NrdR is a bacterial transcriptional repressor that controls ribonucleotide reductase genes. The site considered here is a largely helical surface in its C-terminal half, where nonpolar side chains lie among several basic ones. The binder is a nanobody (VHH).

Target sequence: MRCPACQHEDSRVVDSRETEGGDTIRRRRSCQACNHRFSTVERVEQKVPWIVKKDGHREAFDRDKVLRGMALACRKRPVSTETLEEAAARVEQRLVELRENEVPSTQLGGIVLTILREVDAVAWVRFASVYQAFDSPEQFGELIRGAE

Starting nanobody: QVQLQESGGGLVQAGGSLRLSCTTSGFTSSTIPMSWFRQAPGEEREFVGAILIRTGITYYADSVKGRFTISRDNAKNTFYLQMNSLKTEDTAVYYCAADELVLDSSGTLVWYQYWGQGTQVTVSS

Structure prediction before any mutation:
């Protein structure tokens, strides 16, 4: 760990303590060059997995894209914007809880379906119908125009 | 336009079976899920189950836990709700419903929902 006083890269840990809840370790360090004492904080990094598409392409999880898909399923349904935003946050939290680096788009769809089932049964079934055909609701519009 | 008509309701004793039919017309390729709902007196309309027209995949409410089966007759534009092991709490008016996803003139995807008139199912003890 680089010393904030002299920029030397080597330091030693002289004390370590867990903070309340056990999620963070606070360490006291001493620079091996100048003896400056400083503290560092160590946390488990929360990471949202990459989404793997059917063709093997990877993309970052996009909470707003998921929110727009759920909103489409909820058009003309008695579901508030607040409820939709809470649902999208729950989808993101479920992905984080998997503790995976990558998640297939089909598994993301399954998570969204599980959450929509609790929000509105019509939206749940609407989303299922679109999601199983496409990677995203945006692609569905093109096929409806061409599938006369 | 999409039109839905239920039939097959009636009186049945607890433990018995009944099959409801929903005859459909006016469906397009954008008509996707077909659903069954029910409403008991004084209660809100409750989701029972659904079938996705394109894939045939089915979904069910927990309350009908493998007692009810949704199926489709490919030749007749007809969807069925097979109800087995009926209980008095299954007494309700049963509705079929369909959802259609349409791209409006502004380029916005819009859902339209269609309902049948309903058919009464009464389960006696």
């Amino acid at each position: 760990m680089r010393c904030p006083a002299c920029q030397h890269e080597d330091s030693r840990v002289v004390d370590s303590r867990e903070t309340e809840g056990g999620d963070t370790i606070r360490r006291r360090r001493s620079c091996q060059a100048c003896n400056h004492r400083f503290s560092t904080v160590e946390r488990v990094e929360q990471k949202v997995p990459w989404i793997v598409k059917k063709d093997g392409h990877r993309e970052a999880f996009d909470r707003d894209k998921v929110l727009r898909g759920m909103a489409l399923a909820c058009r003309k349904r008695p579901v508030s914007t607040e409820t939709l935003e809470e649902a999208a946050a729950r989808v993101e939290q479920r992905l984080v809880e998997l503790r995976e680096n990558e998640v297939p788009s089909t598994q993301l769809g399954g998570i969204v379906l599980t959450i929509l089932r609790e929000v509105d049964a019509v939206a749940w079934v609407r989303f299922a119908s679109v999601y199983q055909a496409f990677d995203s609701p945006e692609q569905f519009g093109e096929l409806i125009r061409g599938a006369e | 336009q999409v039109q839905l008509q239920e039939s097959g309701g009636g009186l049945v004793q607890a433990g018995g079976s009944l099959r409801l039919s929903c005859t459909t017309s006016g469906f397009t390729s954008s008509t996707i899920p077909m659903s069954w709902f029910r409403q008991a007196p004084g209660e809100e309309r409750e989701f029972v189950g659904a079938i996705l027209i394109r894939t045939g995949i089915t979904y069910y409410a927990d309350s009908v836990k493998g007692r009810f089966t949704i199926s489709r007759d490919n030749a007749k534009n007809t969807f069925y709700l097979q109800m087995n092991s009926l209980k008095t709490e299954d007494t309700a008016v049963y509705y079929c419903a369909a959802d259609e996803l349409v791209l409006d003139s502004s380029g916005t995807l819009v859902w339209y929902q269609y309902w049948g008139q309903g058919t009464q199912v009464t389960v006696s003890s």

All structures here are predicted, and each outcome reflects a computed assessment of the interface rather than a measurement. Numbering runs sequentially along each chain, without an antibody scheme.

In the starting model, the nanobody's framework residues F37 and F47, with P33 of CDR1 and A50, L52 and Y59 of CDR2, cover the target helix from A121 to S129. From CDR3, L101, L103 and W111 reach target F140, R145 and L72, respectively. Binder D62 forms a salt bridge with target R117, as binder D99 does with target R126. Each candidate is made from, and compared with, the best design so far, called the reference.

## Candidate 1: L52T

L52T ranks lower than the starting design, which remains the reference. The CDR2 leucine rests against target A128 and S129, whereas threonine is shorter, polar and branched next to the backbone. The candidate cannot be placed reliably on the target, so its contacts offer no explanation.

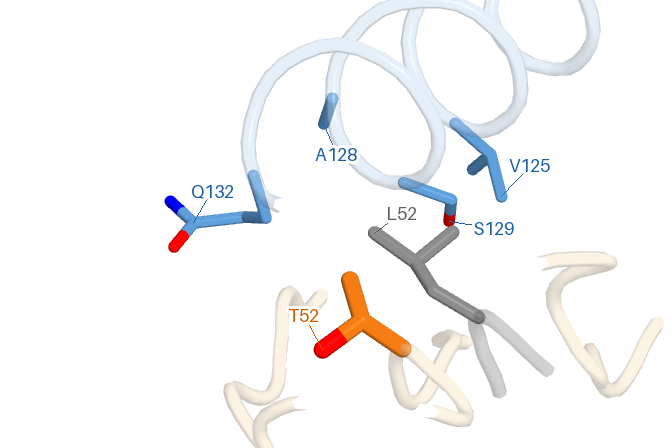
L52T beside target V125, A128, S129 and Q132, with the old side chain in gray, the new one in orange and target residues in blue. Each close-up shows one of several predicted models, with close polar atoms joined by dashes; the text goes by what most predictions agree on, which may be fewer bonds.

## Candidate 2: L52F

L52F also underperforms in silico and is set aside. Phenylalanine keeps the position nonpolar, but its rigid ring may fit poorly where leucine meets target A128 and S129. With no dependable model of the complex, that remains an inference.

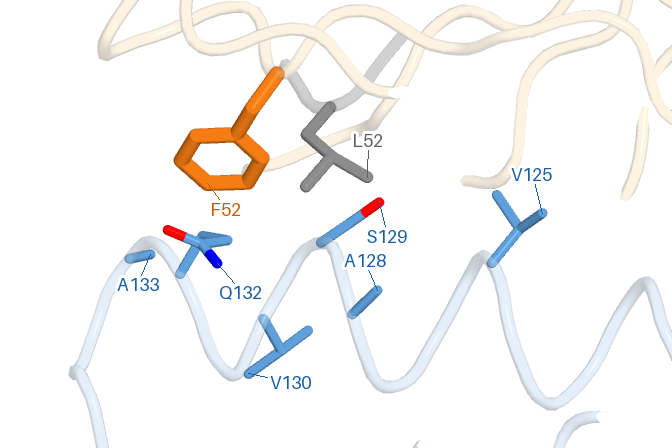
L52F with nearby target residues, including A128, S129 and Q132.

## Candidate 3: D99Y+T108W

With D99Y+T108W, the design ranks far lower, and neither CDR3 mutation is kept. In the reference, binder D99 lies against target R126 and pairs with its charge, while binder T108 only grazes target R75. The candidate has no well-defined placement. Losing the salt bridge is a plausible cause, but so is the added aromatic bulk, and the two mutations cannot be judged separately.

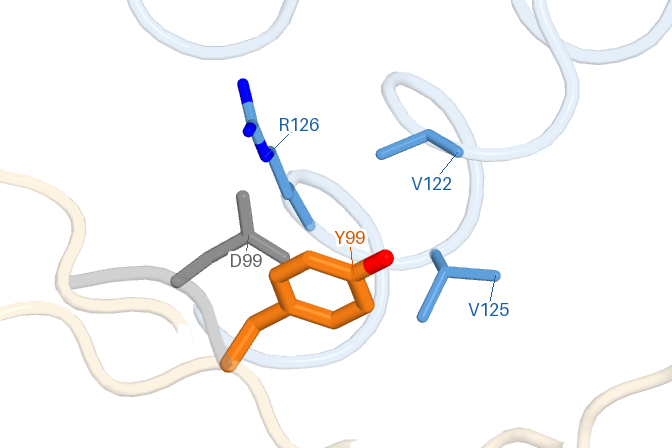
D99Y beside target V122, V125 and R126.

## Candidate 4: S29L+L103Q

S29L+L103Q ranks about level with the reference and is not carried forward. Originally, S29 in CDR1 brushes target A147 and L103 in CDR3 leans on target R145. Neither replacement holds a consistent contact, and binder K65 now approaches the similarly charged target R117. Unless opposing effects cancel, the leucine at 103 seems to contribute little.

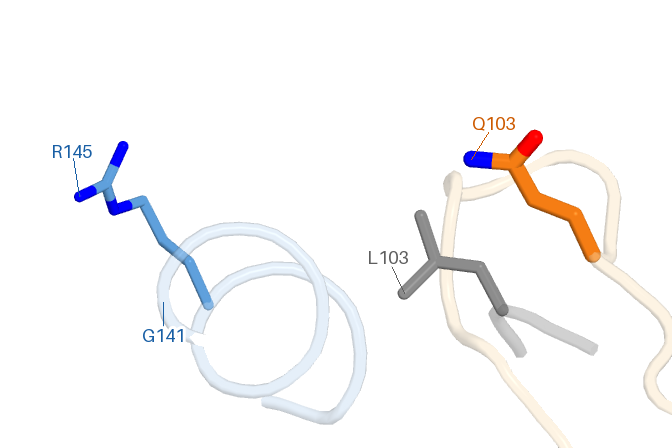
L103Q beside target G141 and R145.

## Candidate 5: L101F

L101F underperforms the reference in silico, so leucine stays. This CDR3 residue makes nonpolar contact with target F140 and I144. An aromatic ring suits such neighbors chemically but may be the wrong size or shape here; the predicted complex is too uncertain to tell.

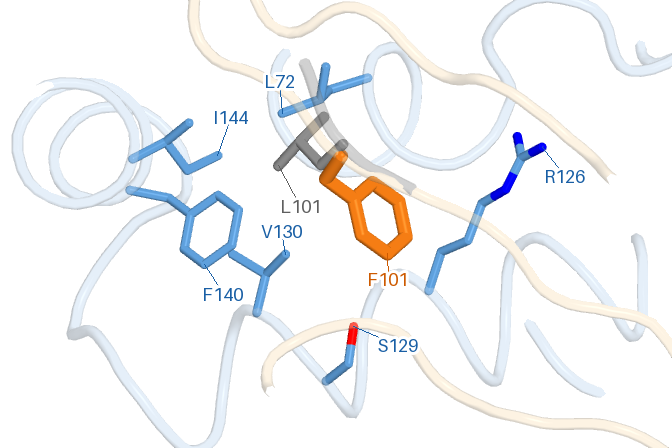
L101F, overlaid on the earlier design's pose, near target L72, V130, F140 and I144.

## Candidate 6: P33I

P33I ranks far higher and becomes the reference. Proline at this CDR1 position contacts only target V125, while isoleucine extends to R126 and S129 as well. Binder Y59 also gains contact with target V125. A branched nonpolar side chain may cover this helix face better, and removing proline's backbone constraint may help the loop settle.

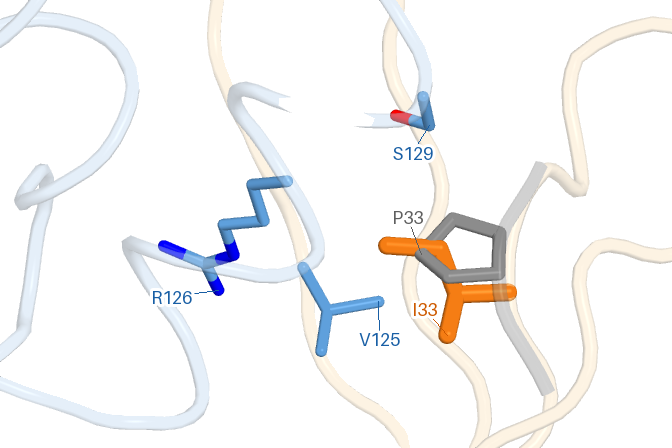
P33I beside target V125, R126 and S129.

## Candidate 7: I32L

Adding I32L lifts the ranking again, and the reference now carries I32L+P33I. In the P33I design, binder I32 only skims target S129 and F140; leucine sits firmly against them, perhaps because it branches farther from the backbone.

Other contacts shift too, so the gain may not be purely local. Binder L52 and R54 pick up target A128 and F134, respectively, binder L109 leaves target G141, and binder K65 moves close to the positive charge of target R117.

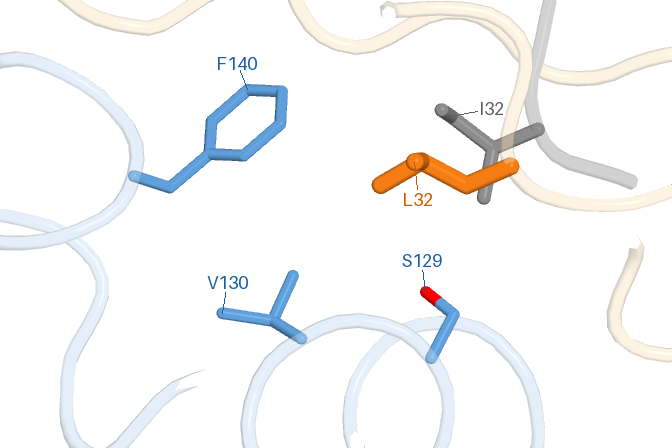
I32L beside target S129, V130 and F140.

## Candidate 8: L101F

On the I32L+P33I background, L101F again ranks lower and is dropped. This time the contacts can be read: leucine touches target F140, but phenylalanine lies against target L72 and V130 instead. Binder R54 also loses target F134. The ring appears to find different partners at the expense of a more favorable arrangement.

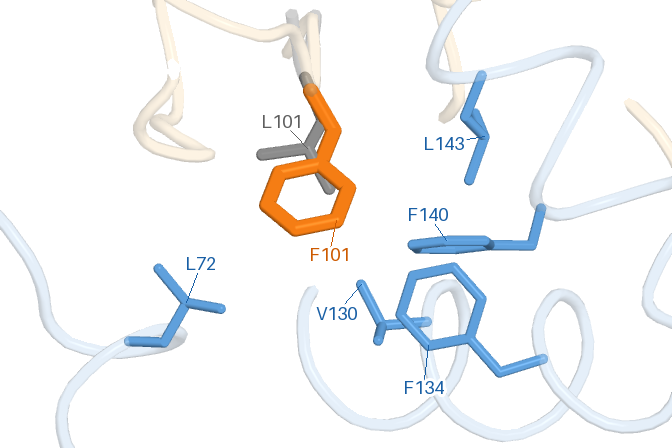
L101F among target L72, V130, F134, F140 and L143.

## Candidate 9: I57L

I57L leaves the ranking essentially unchanged, and the reference keeps isoleucine. Either side chain at this CDR2 position makes only glancing contact with target Q132. Moving a branch point probably matters little this far toward the edge of the interface.

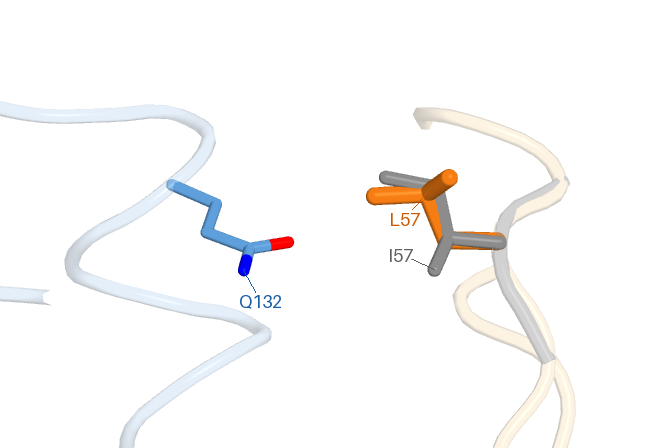
I57L beside target Q132.

## Candidate 10: L101W

L101W underperforms by a wide margin in silico and is not adopted. Tryptophan retains leucine's contact with target F140 and adds L72 and V130. However, binder R54 loses target F134, and binder L109 loses target L72 and P137. Together with the phenylalanine results, this suggests limited room at 101: a bigger residue touches more of the target but disturbs the surrounding fit.

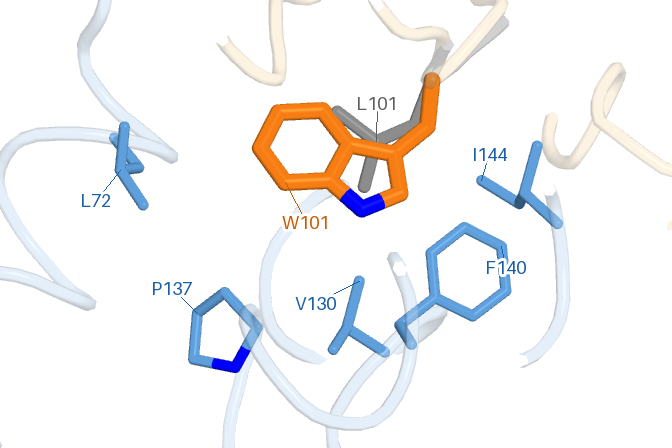
L101W among target L72, V130, P137, F140 and I144.

## Candidate 11: L103I

L103I ranks on a par with the reference, which stands. Leucine contacts target I144 and R145, while isoleucine keeps R145 and exchanges I144 for G141, one helical turn away. As with the earlier glutamine, this CDR3 position appears tolerant of substitution.

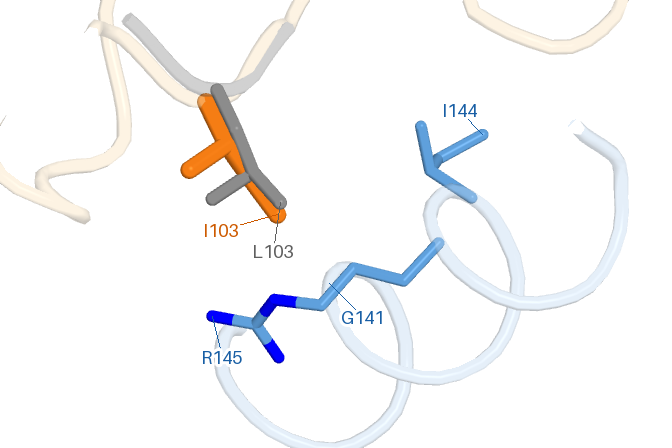
L103I beside target G141, I144 and R145.

## Candidate 12: L103Y+V110E

L103Y+V110E outperforms the reference in silico, and both CDR3 mutations are carried forward. Tyrosine keeps leucine's contacts with target I144 and R145 and also covers G141, where the lack of a side chain may leave room for a flat ring. Valine at 110 scarcely reaches target R75, whereas glutamate lies along R75 and K76 and forms salt bridges with them.

Nearby, binder W111 gains a backbone hydrogen bond to target K76, while binder L109 gives up its contact with target L72 and its backbone hydrogen bond to R75. Charge pairing with this basic loop is an attractive explanation, but neither mutation is tested alone.

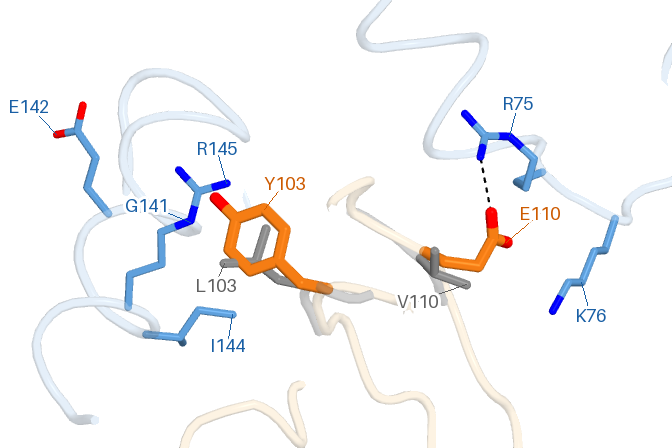
L103Y+V110E with target R75, K76, G141, I144 and R145.

## Candidate 13: I33V

I33V makes no appreciable difference to the ranking, so isoleucine stays. The shorter valine holds on to target V125 but no longer reaches R126 or S129, and binder L32 also loses target S129. Those contacts seem dispensable in this background. The large gain from P33I may therefore owe more to replacing proline with a branched nonpolar residue than to isoleucine's reach.

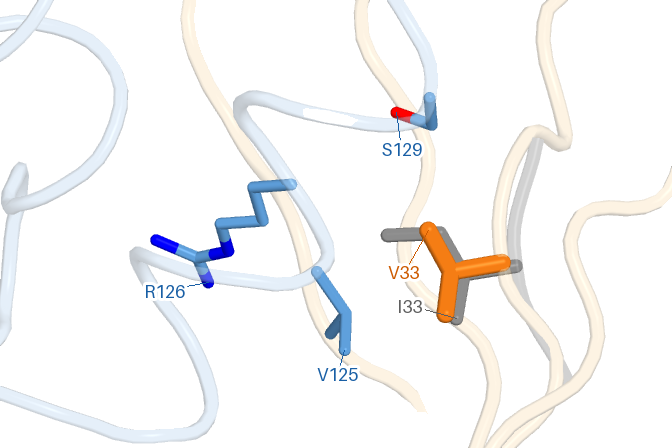
I33V beside target V125, R126 and S129.

## Candidate 14: E110D

The E110D candidate ranks alongside the reference without replacing it. Aspartate preserves the salt bridges to target R75 and K76, though it no longer lies along K76, and binder L109 loses target F140. Negative charge may count for more here than side-chain length.

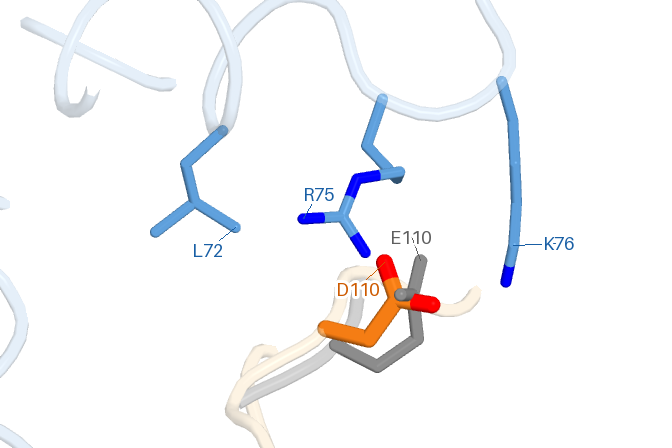
E110D beside target L72, R75 and K76.

## Candidate 15: L52A

L52A performs about as well as the reference in silico, and leucine is retained. Alanine keeps contact with target S129 but not A128, while binder L32 slips away from target S129. Leucine's bulk thus seems unnecessary here. Threonine and phenylalanine may have suffered from their shape or, for threonine, polarity, although they were tested in the starting design, which may be less forgiving.

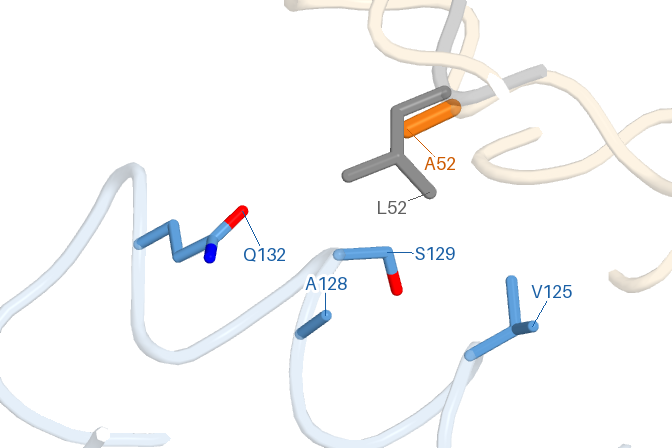
L52A beside target V125, A128, S129 and Q132.

## Candidate 16: Y59D

Y59D ranks far lower, leaving the reference as it is. The CDR2 tyrosine spans target W124, V125 and A128 and hydrogen-bonds to Q132. Aspartate keeps only W124 from that set and forms a salt bridge with target R117. Binder L109 also shifts, trading target P137 and F140 for L72 and a backbone hydrogen bond to R75. The new charge pair apparently cannot make up for the lost ring and its hydrogen bond, and a carboxylate is probably costly beside this nonpolar surface.

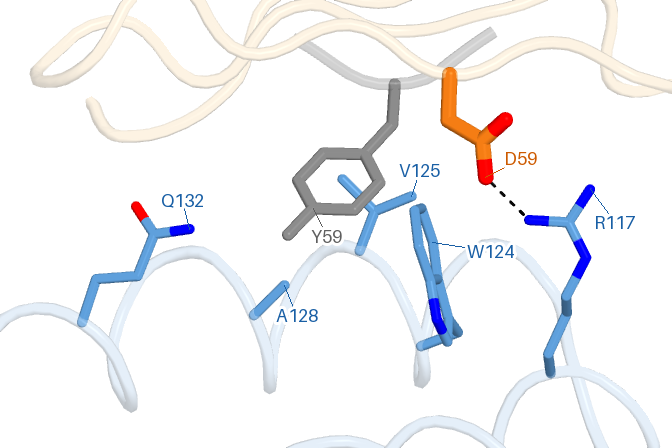
Y59D among target R117, W124, V125, A128 and Q132.

## The resulting design

The best design overall is candidate 12, which carries I32L+P33I+L103Y+V110E. It ranks far higher than the start, and its interface is predicted with confidence.

Final nanobody: QVQLQESGGGLVQAGGSLRLSCTTSGFTSSTLIMSWFRQAPGEEREFVGAILIRTGITYYADSVKGRFTISRDNAKNTFYLQMNSLKTEDTAVYYCAADELVYDSSGTLEWYQYWGQGTQVTVSS

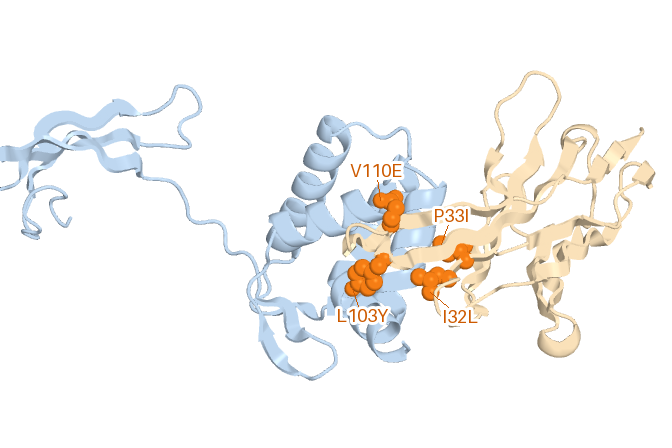
The whole final complex, with the target in pale blue, the binder in pale orange and side chains that differ from the start as orange spheres.

## What the predictions favor for NrdR

The predictions favor nonpolar coverage of the target helix around V125. On the binder, that means isoleucine or valine at 33, tyrosine at 59, and leucine at 32 reaching between target S129 and F140. Binder F37, F47 and A50 also cover this helix, and W111 links target L72, R126 and V130, though none of these binder residues is varied. At binder 101, leucine against target F140 is preferred to the larger aromatics.

Acidic binder residues meet the target's basic ones: D62 pairs with R117, D99 with R126, and glutamate or aspartate at 110 with R75 and K76. An acid at 110 is favored together with tyrosine at 103, their separate contributions being unknown. Binder 103 is otherwise permissive, 57 accepts isoleucine or leucine, and 52 accepts leucine or alanine.

The predictions argue against proline at binder 33, aspartate at 59, phenylalanine or tryptophan at 101, the D99Y+T108W pair and, at least in the starting background, threonine or phenylalanine at 52.